# Nanobody mutations at the interface with a bacterial DUF6985 protein

An aromatic phenylalanine, paired with a tyrosine in a loop, distinguishes this otherwise largely acidic site on a bacterial DUF6985 domain-containing protein. All structures and effects described here are computational predictions evaluated at the interface, not measurements.

Target sequence: MLHDIFGEITFDIGWKRETDISLFGKNYTVKLKIQAYFEEDGITQEQEKSYLAYREDEAGKLHAAEALLRSYSDAPTTRFCPKTLLFGRDGSCALLFDDVEEPEEGIAVCLLPEEKVVSQDEYL

Starting nanobody (VHH) sequence: QVQLQESGGGLVQAGGSLRLSCAVSGIGLKIYDVYWYRQAPGKQRELVAIILKNGETLYADSAKGRFTISRDNTKNTVYLQMDNLKPEDTAVYYCNAKRGGVEYWGQGTQVTVSS

Structure prediction before any mutation:
Amino acid sequence: MLHDIFGEITFDIGWKRETDISLFGKNYTVKLKIQAYFEEDGITQEQEKSYLAYREDEAGKLHAAEALLRSYSDAPTTRFCPKTLLFGRDGSCALLFDDVEEPEEGIAVCLLPEEKVVSQDEYL
Amino acid sequence: QVQLQESGGGLVQAGGSLRLSCAVSGIGLKIYDVYWYRQAPGKQRELVAIILKNGETLYADSAKGRFTISRDNTKNTVYLQMDNLKPEDTAVYYCNAKRGGVEYWGQGTQVTVSS
């Protein structure tokens, strides 16, 4: 489907497309995901608002994520691999990472409404 | 080593019932959300029902009032009770277990509903 704000997205356990981000000077292709359980649930106004806020200051948000990851690990680029930029139904936004030290759990770097690191078990 | 195995599918007449099972080995199901999907020939895979790790259940509109998802953590198994079946429920049914950054899929079980 073509969305006015998100561009061309498909539904498969949420609305999805690929997007590129830069972290620690490296480029990554990650999944942009707009959370929904069922296609009929649609996309919320809060999801649109949080995406627009993220896009307005993407560089600032990604720099904040880098700082959080550095405070969490001495070697963040070898430990963490970004996989998903997630927009929750309430307007929350987080960048989800695989974690080589905790591969079943991973971490979430929260960007909206507040900046913090939590486990993916806690966040999801 | 993690395996999800669906069973309980088969041929049933319209108005009938089936109970699908998703038996899980290699992980403890208690900390996973479990999803039932279905895919009919030539159609997109669609989510039918969810049971969250906290016990909360959610259903697609097409399943509400007819299907019931449940979990038995002591048997490491999730069930989908399907009542008042219709020909349009004919599909391969898949279970999916999801936690944090991982997910696991079963191989599917065929459900065929004849008129």

Both chains are numbered sequentially, without an antibody numbering scheme. Initially, binder L47, I50 and L58 cover the aromatic pair, target Y37 and F38, while binder R45 and R99 pair with acidic side chains. Every mutation is in the binder and is compared with the working design, the best up to that point.

## I50L, R99K and G100E

Predicted affinity decreases with I50L in CDR2 and R99K and G100E in CDR3. Previously, I50 packs against the aromatic pair, R99 forms salt bridges with target E104 and D121, and G100 lies near target E105 and D121. The mutant has no reliable pose. An added carboxylate could be repelled here, but the three effects cannot be separated.

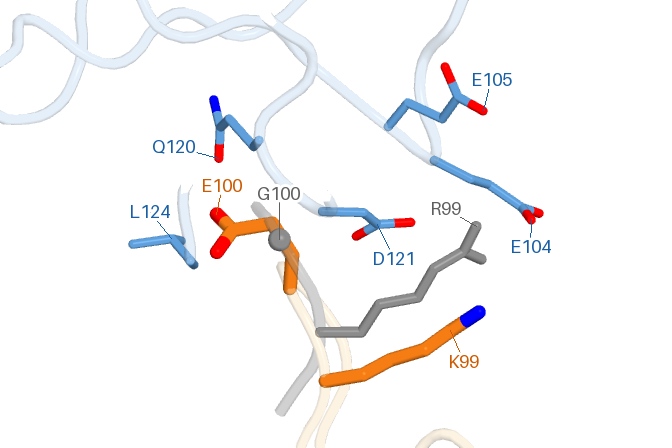
G100E and R99K near target E104, E105 and D121, with old side chains gray, new ones orange and target residues blue. Only one of the repeated predictions is pictured each time, with dashes for its possible hydrogen bonds; a bond that most other predictions lack is treated as absent in the text.

## I31R and V102M

Together, I31R in CDR1 and V102M in CDR3 are expected to enhance affinity, and both enter the working design. I31 has no stable contact, whereas R31 forms a salt bridge with target D121. Methionine, like valine, packs on target E104, and binder K53 gains a hydrogen bond to the target L124 backbone. Charge complementarity plausibly contributes.

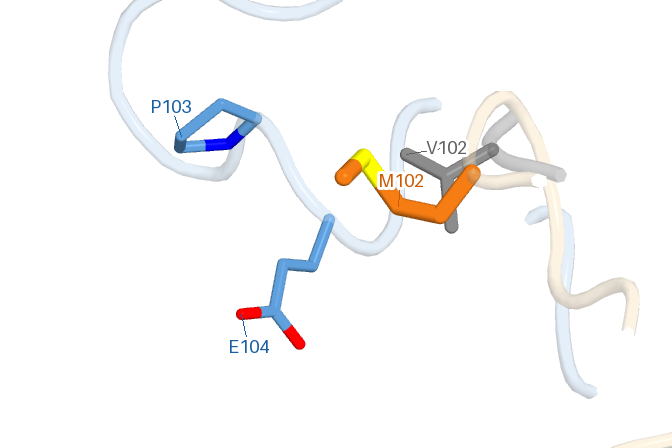
V102M beside target P103 and E104.

## R31T and I50M

The design combining R31T and I50M ranks far worse. R31 had paired with target D121 and I50 had rested on the aromatic pair; now no dependable pose emerges. Either the lost charge or the replacement of a branched side chain with a flexible one could be responsible.

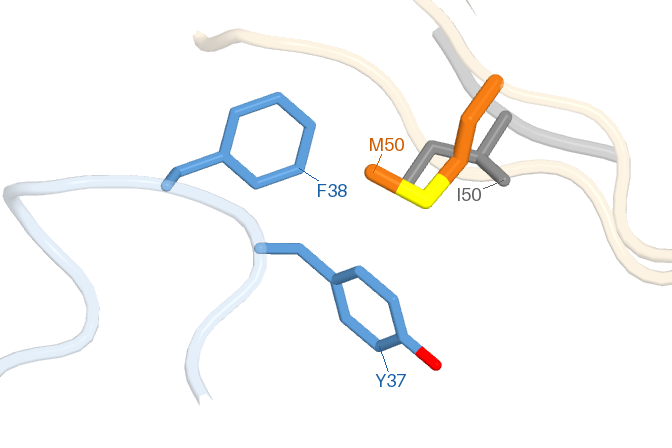
I50M with target Y37 and F38.

## Y32Q

Y32Q in CDR1 lowers predicted affinity. Tyrosine grazes target E104, and glutamine only grazes target D121. Binder R99 gains a salt bridge to target E105 but stops packing on D121. These shifts do not clearly explain the decline.

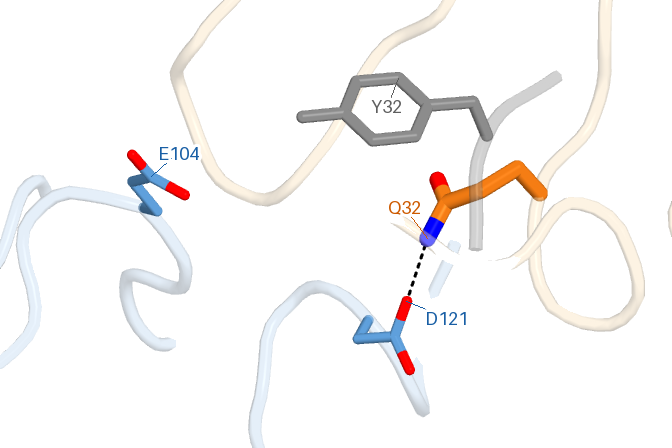
Y32Q with target E104 and D121.

## G101L

Predicted affinity rises with G101L in CDR3, which is carried forward. Glycine hardly reaches the target, whereas leucine packs on target K83, L96 and Q120 and makes a backbone hydrogen bond to Q120. Binder R99 also settles against target E104 and hydrogen-bonds to its backbone. Leucine probably buries nonpolar surface that glycine leaves open.

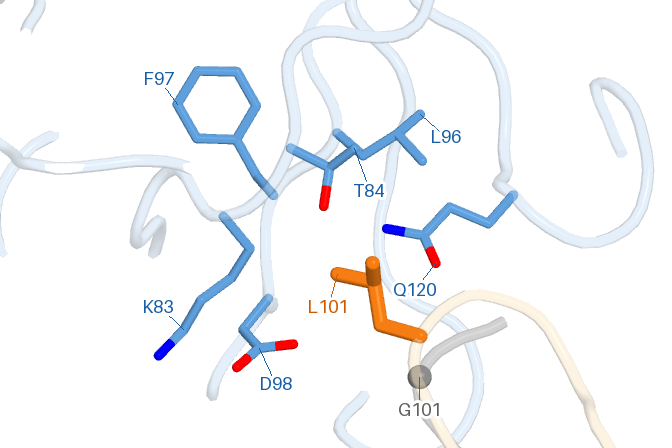
G101L among target K83, L96, F97, D98 and Q120.

## T57L

T57L in CDR2 leaves predicted affinity essentially unchanged and is not adopted. Neither side chain makes a lasting contact with the target.

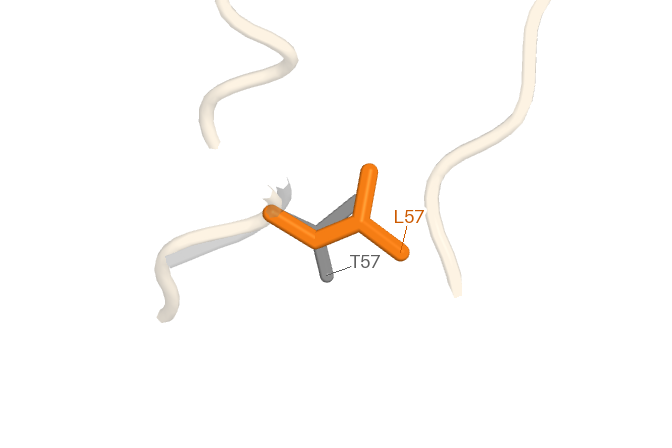
T57L, with no target residue close enough to draw.

## L58G

With L58G in CDR2, predicted affinity falls sharply. Leucine packs on both target Y37 and F38, while glycine merely brushes F38. CDR3 contacts also shift, but the simplest explanation is that the aromatic pair loses part of its hydrophobic cover.

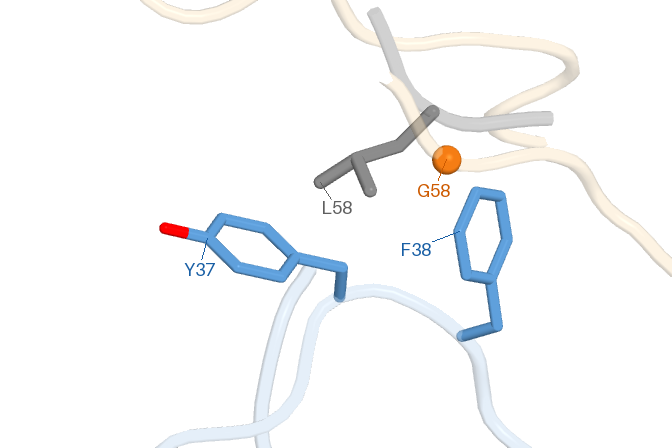
L58G beside target Y37 and F38.

## L101F

L101F is expected to reduce affinity. The ring retains leucine's packing partners and adds target F97 and D98, but the backbone hydrogen bond to target Q120 disappears. Binder R99 also loses its packing and backbone hydrogen bond at target E104. The bulkier residue may displace the loop, costing more than the extra contact returns.

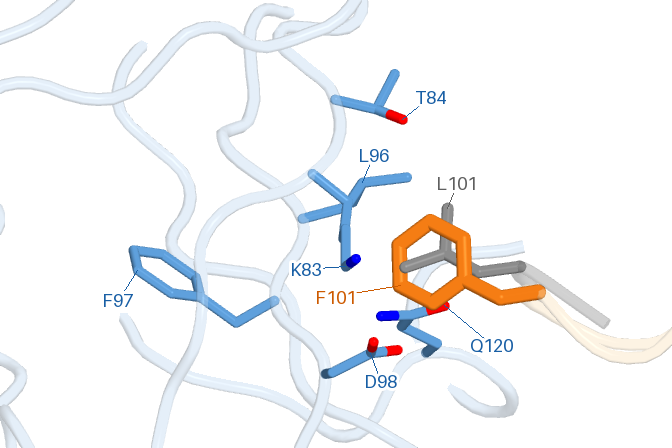
L101F among target K83, L96, F97, D98 and Q120.

## Y35W

The CDR1 mutation Y35W ranks worse. Tyrosine only skims target I13 and Y37 in the working design; tryptophan packs on both, while binder I50 loses contact with target F38. The larger ring may crowd this part of the interface.

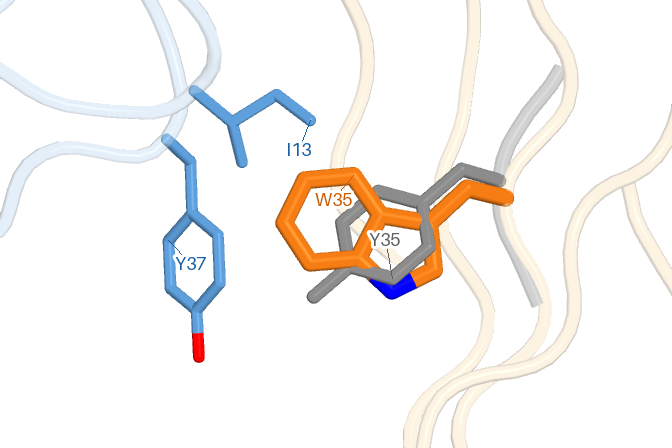
Y35W with target I13 and Y37.

## Y59E and L101R

Predicted affinity decreases when Y59E in CDR2 accompanies L101R. Position 59 remains at the margin of target F38. R101 trades leucine's packing for a salt bridge to target D98 and a hydrogen bond to the target P103 backbone, while binder R99 disengages from target E104. The new polar contacts may not repay these losses, although Y59E could also contribute.

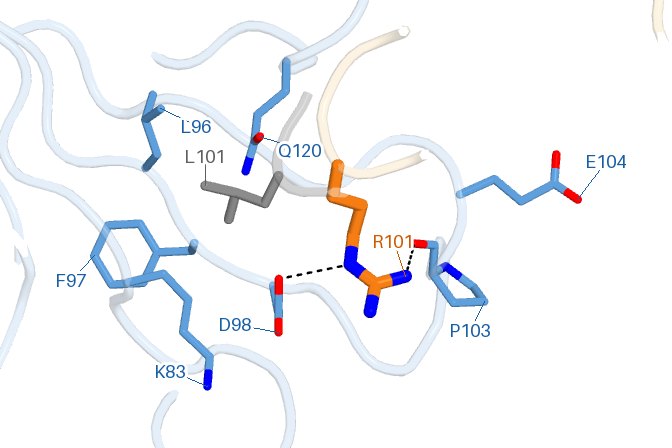
L101R with target K83, L96, D98, P103 and Q120.

## K53D and G100P

A large drop in predicted affinity follows K53D in CDR2 and G100P in CDR3. K53 hydrogen-bonds to the backbone of target D121 and L124, whereas aspartate makes no stable contact. Proline packs on target Q120, D121 and L124, which glycine at most grazes, but binder R99 shifts from target E104 to E105. Charge reversal and a constrained loop are both plausible causes.

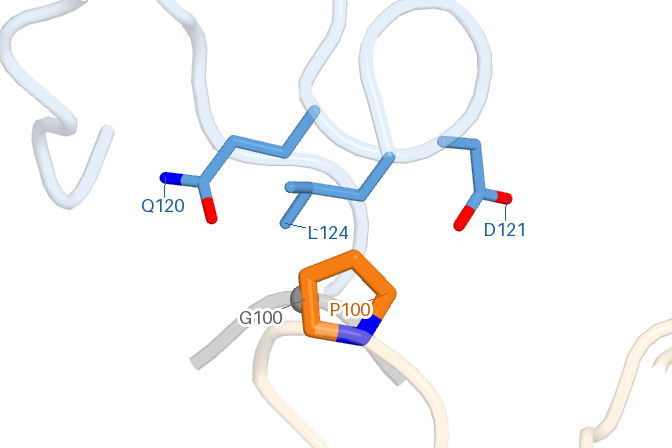
G100P beside target Q120, D121 and L124.

## L101K

L101K reduces predicted affinity. Lysine forms a salt bridge with target D98 and lies against target E104, E105 and Q120, abandoning leucine's contacts with K83 and L96. As in the arginine variant, binder R99 releases E104. This position appears to prefer nonpolar packing despite the surrounding acids.

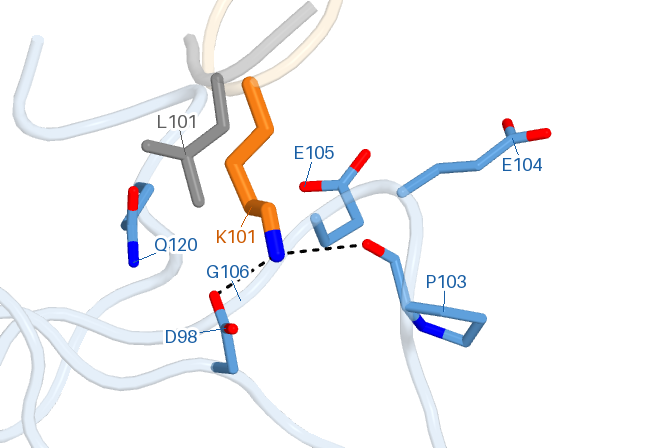
L101K near target D98, E104, E105 and Q120, with the old binder laid onto the new pose.

## R31G, L52F and Y59D

The combination of R31G in CDR1 with L52F and Y59D in CDR2 ranks worse. Glycine removes the salt bridge to target D121. F52 packs on target Y37 as leucine does, and position 59 still only skirts target F38. The missing salt bridge is a reasonable suspect, but its effect is not isolated.

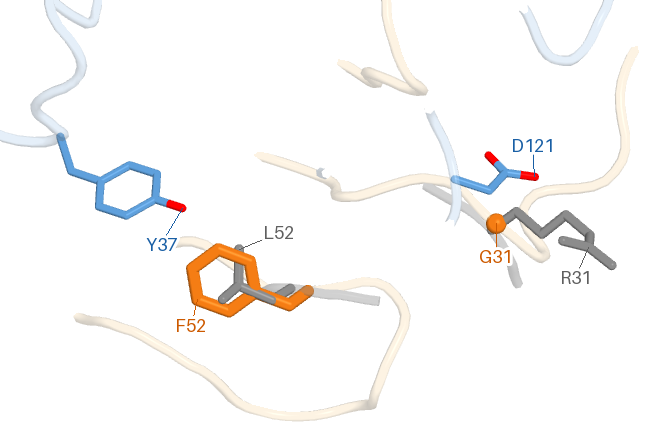
L52F and R31G with target Y37 and D121.

## Y35A

Y35A increases predicted affinity and joins the working design. Alanine gives up tyrosine's marginal contacts with target I13 and Y37. Binder L47 now packs on target Y37, binder W105 on target I13 and binder L101 on target F97, although binder I50 loses target F38. Considered alongside Y35W, this suggests that less bulk lets neighboring residues seat better.

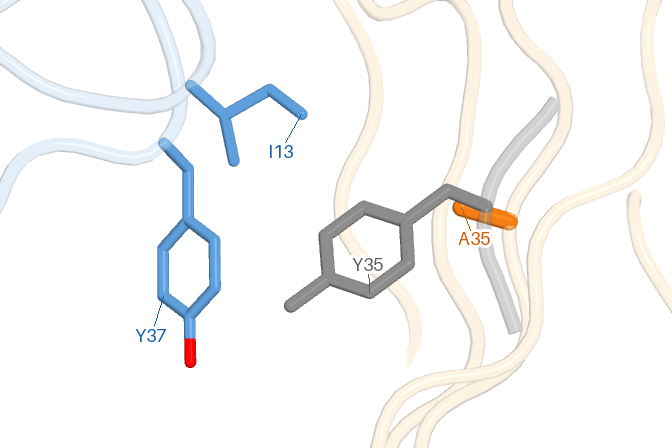
Y35A with target I13 and Y37.

## N54S

Predicted affinity holds roughly steady with N54S in CDR2, and the working design is unchanged. Neither polar side chain engages the target consistently.

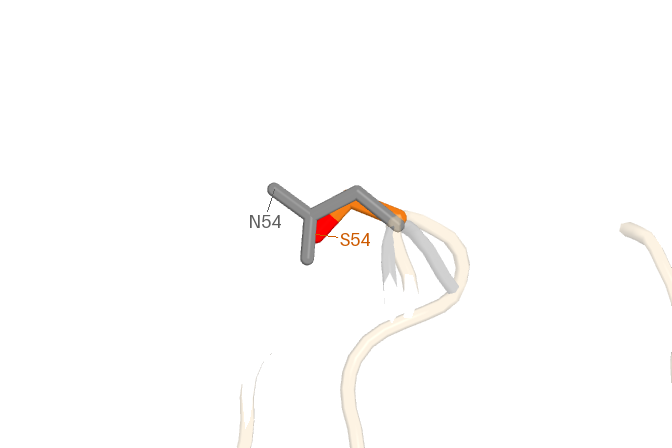
N54S, with no target residue within drawing range.

## M102V

Restoring the original valine through M102V is expected to reduce affinity. Both residues pack on target E104, so the contacts alone do not explain the difference. Methionine's longer side chain may cover the glutamate's aliphatic portion more fully.

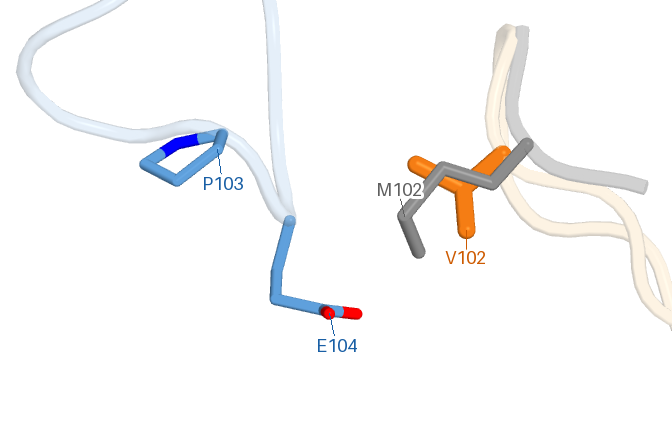
M102V beside target P103 and E104.

## Y59F and R99Q

Predicted affinity falls steeply with Y59F and R99Q. Position 59 stays peripheral to target F38. Glutamine replaces arginine's salt bridges to target E104 and D121 with a hydrogen bond to D121 alone, and binder L101 and W105 lose packing contacts. Loss of the positive charge is the likelier cause, although neither mutation is tested alone.

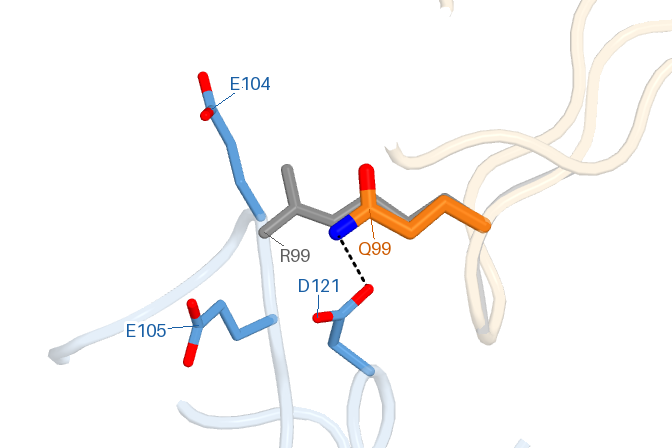
R99Q with target E104, E105 and D121.

## N54S, T57L and M102L

The design carrying N54S, T57L and M102L ranks better and becomes the working design. Positions 54 and 57 remain away from the target, while leucine takes over methionine's packing on target E104. Binder L101 additionally reaches target D98, and binder D61 loses a backbone hydrogen bond to target E40. N54S and T57L were each neutral earlier, which points toward M102L without excluding a combined effect.

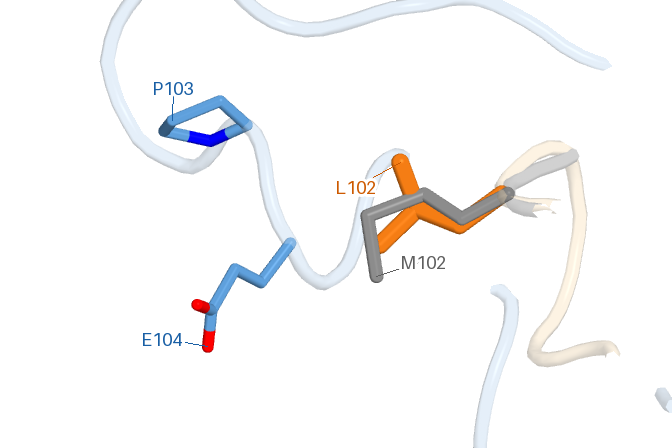
M102L beside target P103 and E104.

## K98V

K98V in CDR3 has little effect on predicted affinity and is not retained. Lysine sits near the like-charged target K33, whereas valine has no persistent contact. Any repulsion removed is apparently minor.

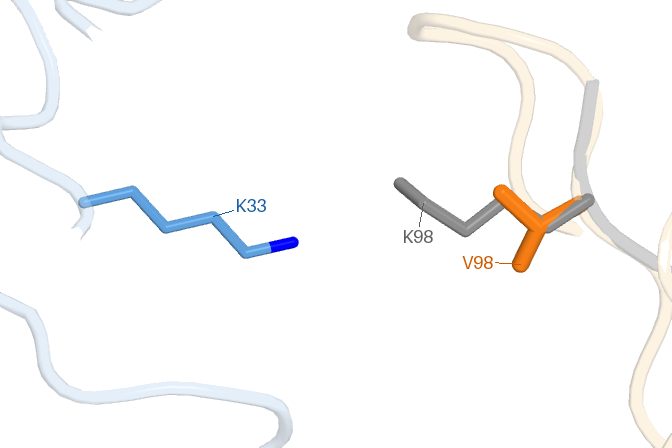
K98V near target K33.

## Final design and site preferences

The best design carries I31R, Y35A, N54S, T57L, G101L and V102L relative to the start. It ranks far better than the starting nanobody, and its interface is predicted with confidence.

Final sequence: QVQLQESGGGLVQAGGSLRLSCAVSGIGLKRYDVAWYRQAPGKQRELVAIILKSGELLYADSAKGRFTISRDNTKNTVYLQMDNLKPEDTAVYYCNAKRGLLEYWGQGTQVTVSS

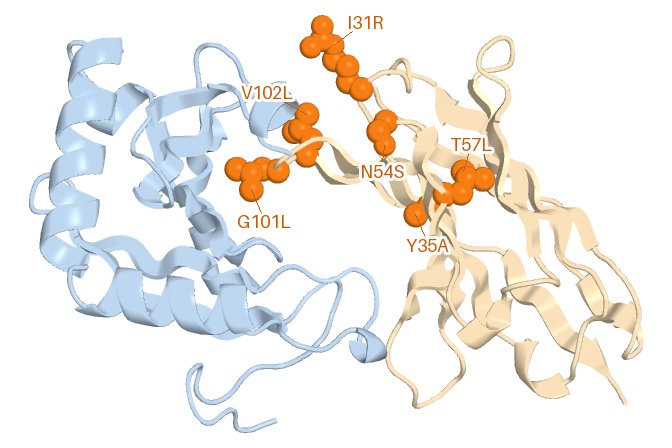
The final complex, with the target pale blue, the binder pale orange and side chains that differ from the start as orange spheres.

The predictions favor aliphatic cover for target Y37 and F38, supplied by binder L47, I50, L52, L58 and A60, with the clearest evidence for L58. A small residue at binder position 35 appears to help, with binder Y37 and W105 packing on target I13. Nearby, binder R45 pairs with target D12.

At target E104 and D121, the favored designs offer positive side chains: R99 bridges both, R31 pairs with D121, and K53 bonds to the D121 backbone. Support for these comes from combined mutations. Leucine is the preferred residue tested at binder position 101, against target K83, L96 and Q120, and leucine or methionine suits position 102.

The predictions disfavor glycine at binder position 58, large rings at 35, glutamine at 32, and aromatic or basic residues at 101. Designs that remove the charge at 31 or 99, or add acids at 53 or 100, also rank worse. The single mutations tried at 54, 57 and 98 make little predicted difference.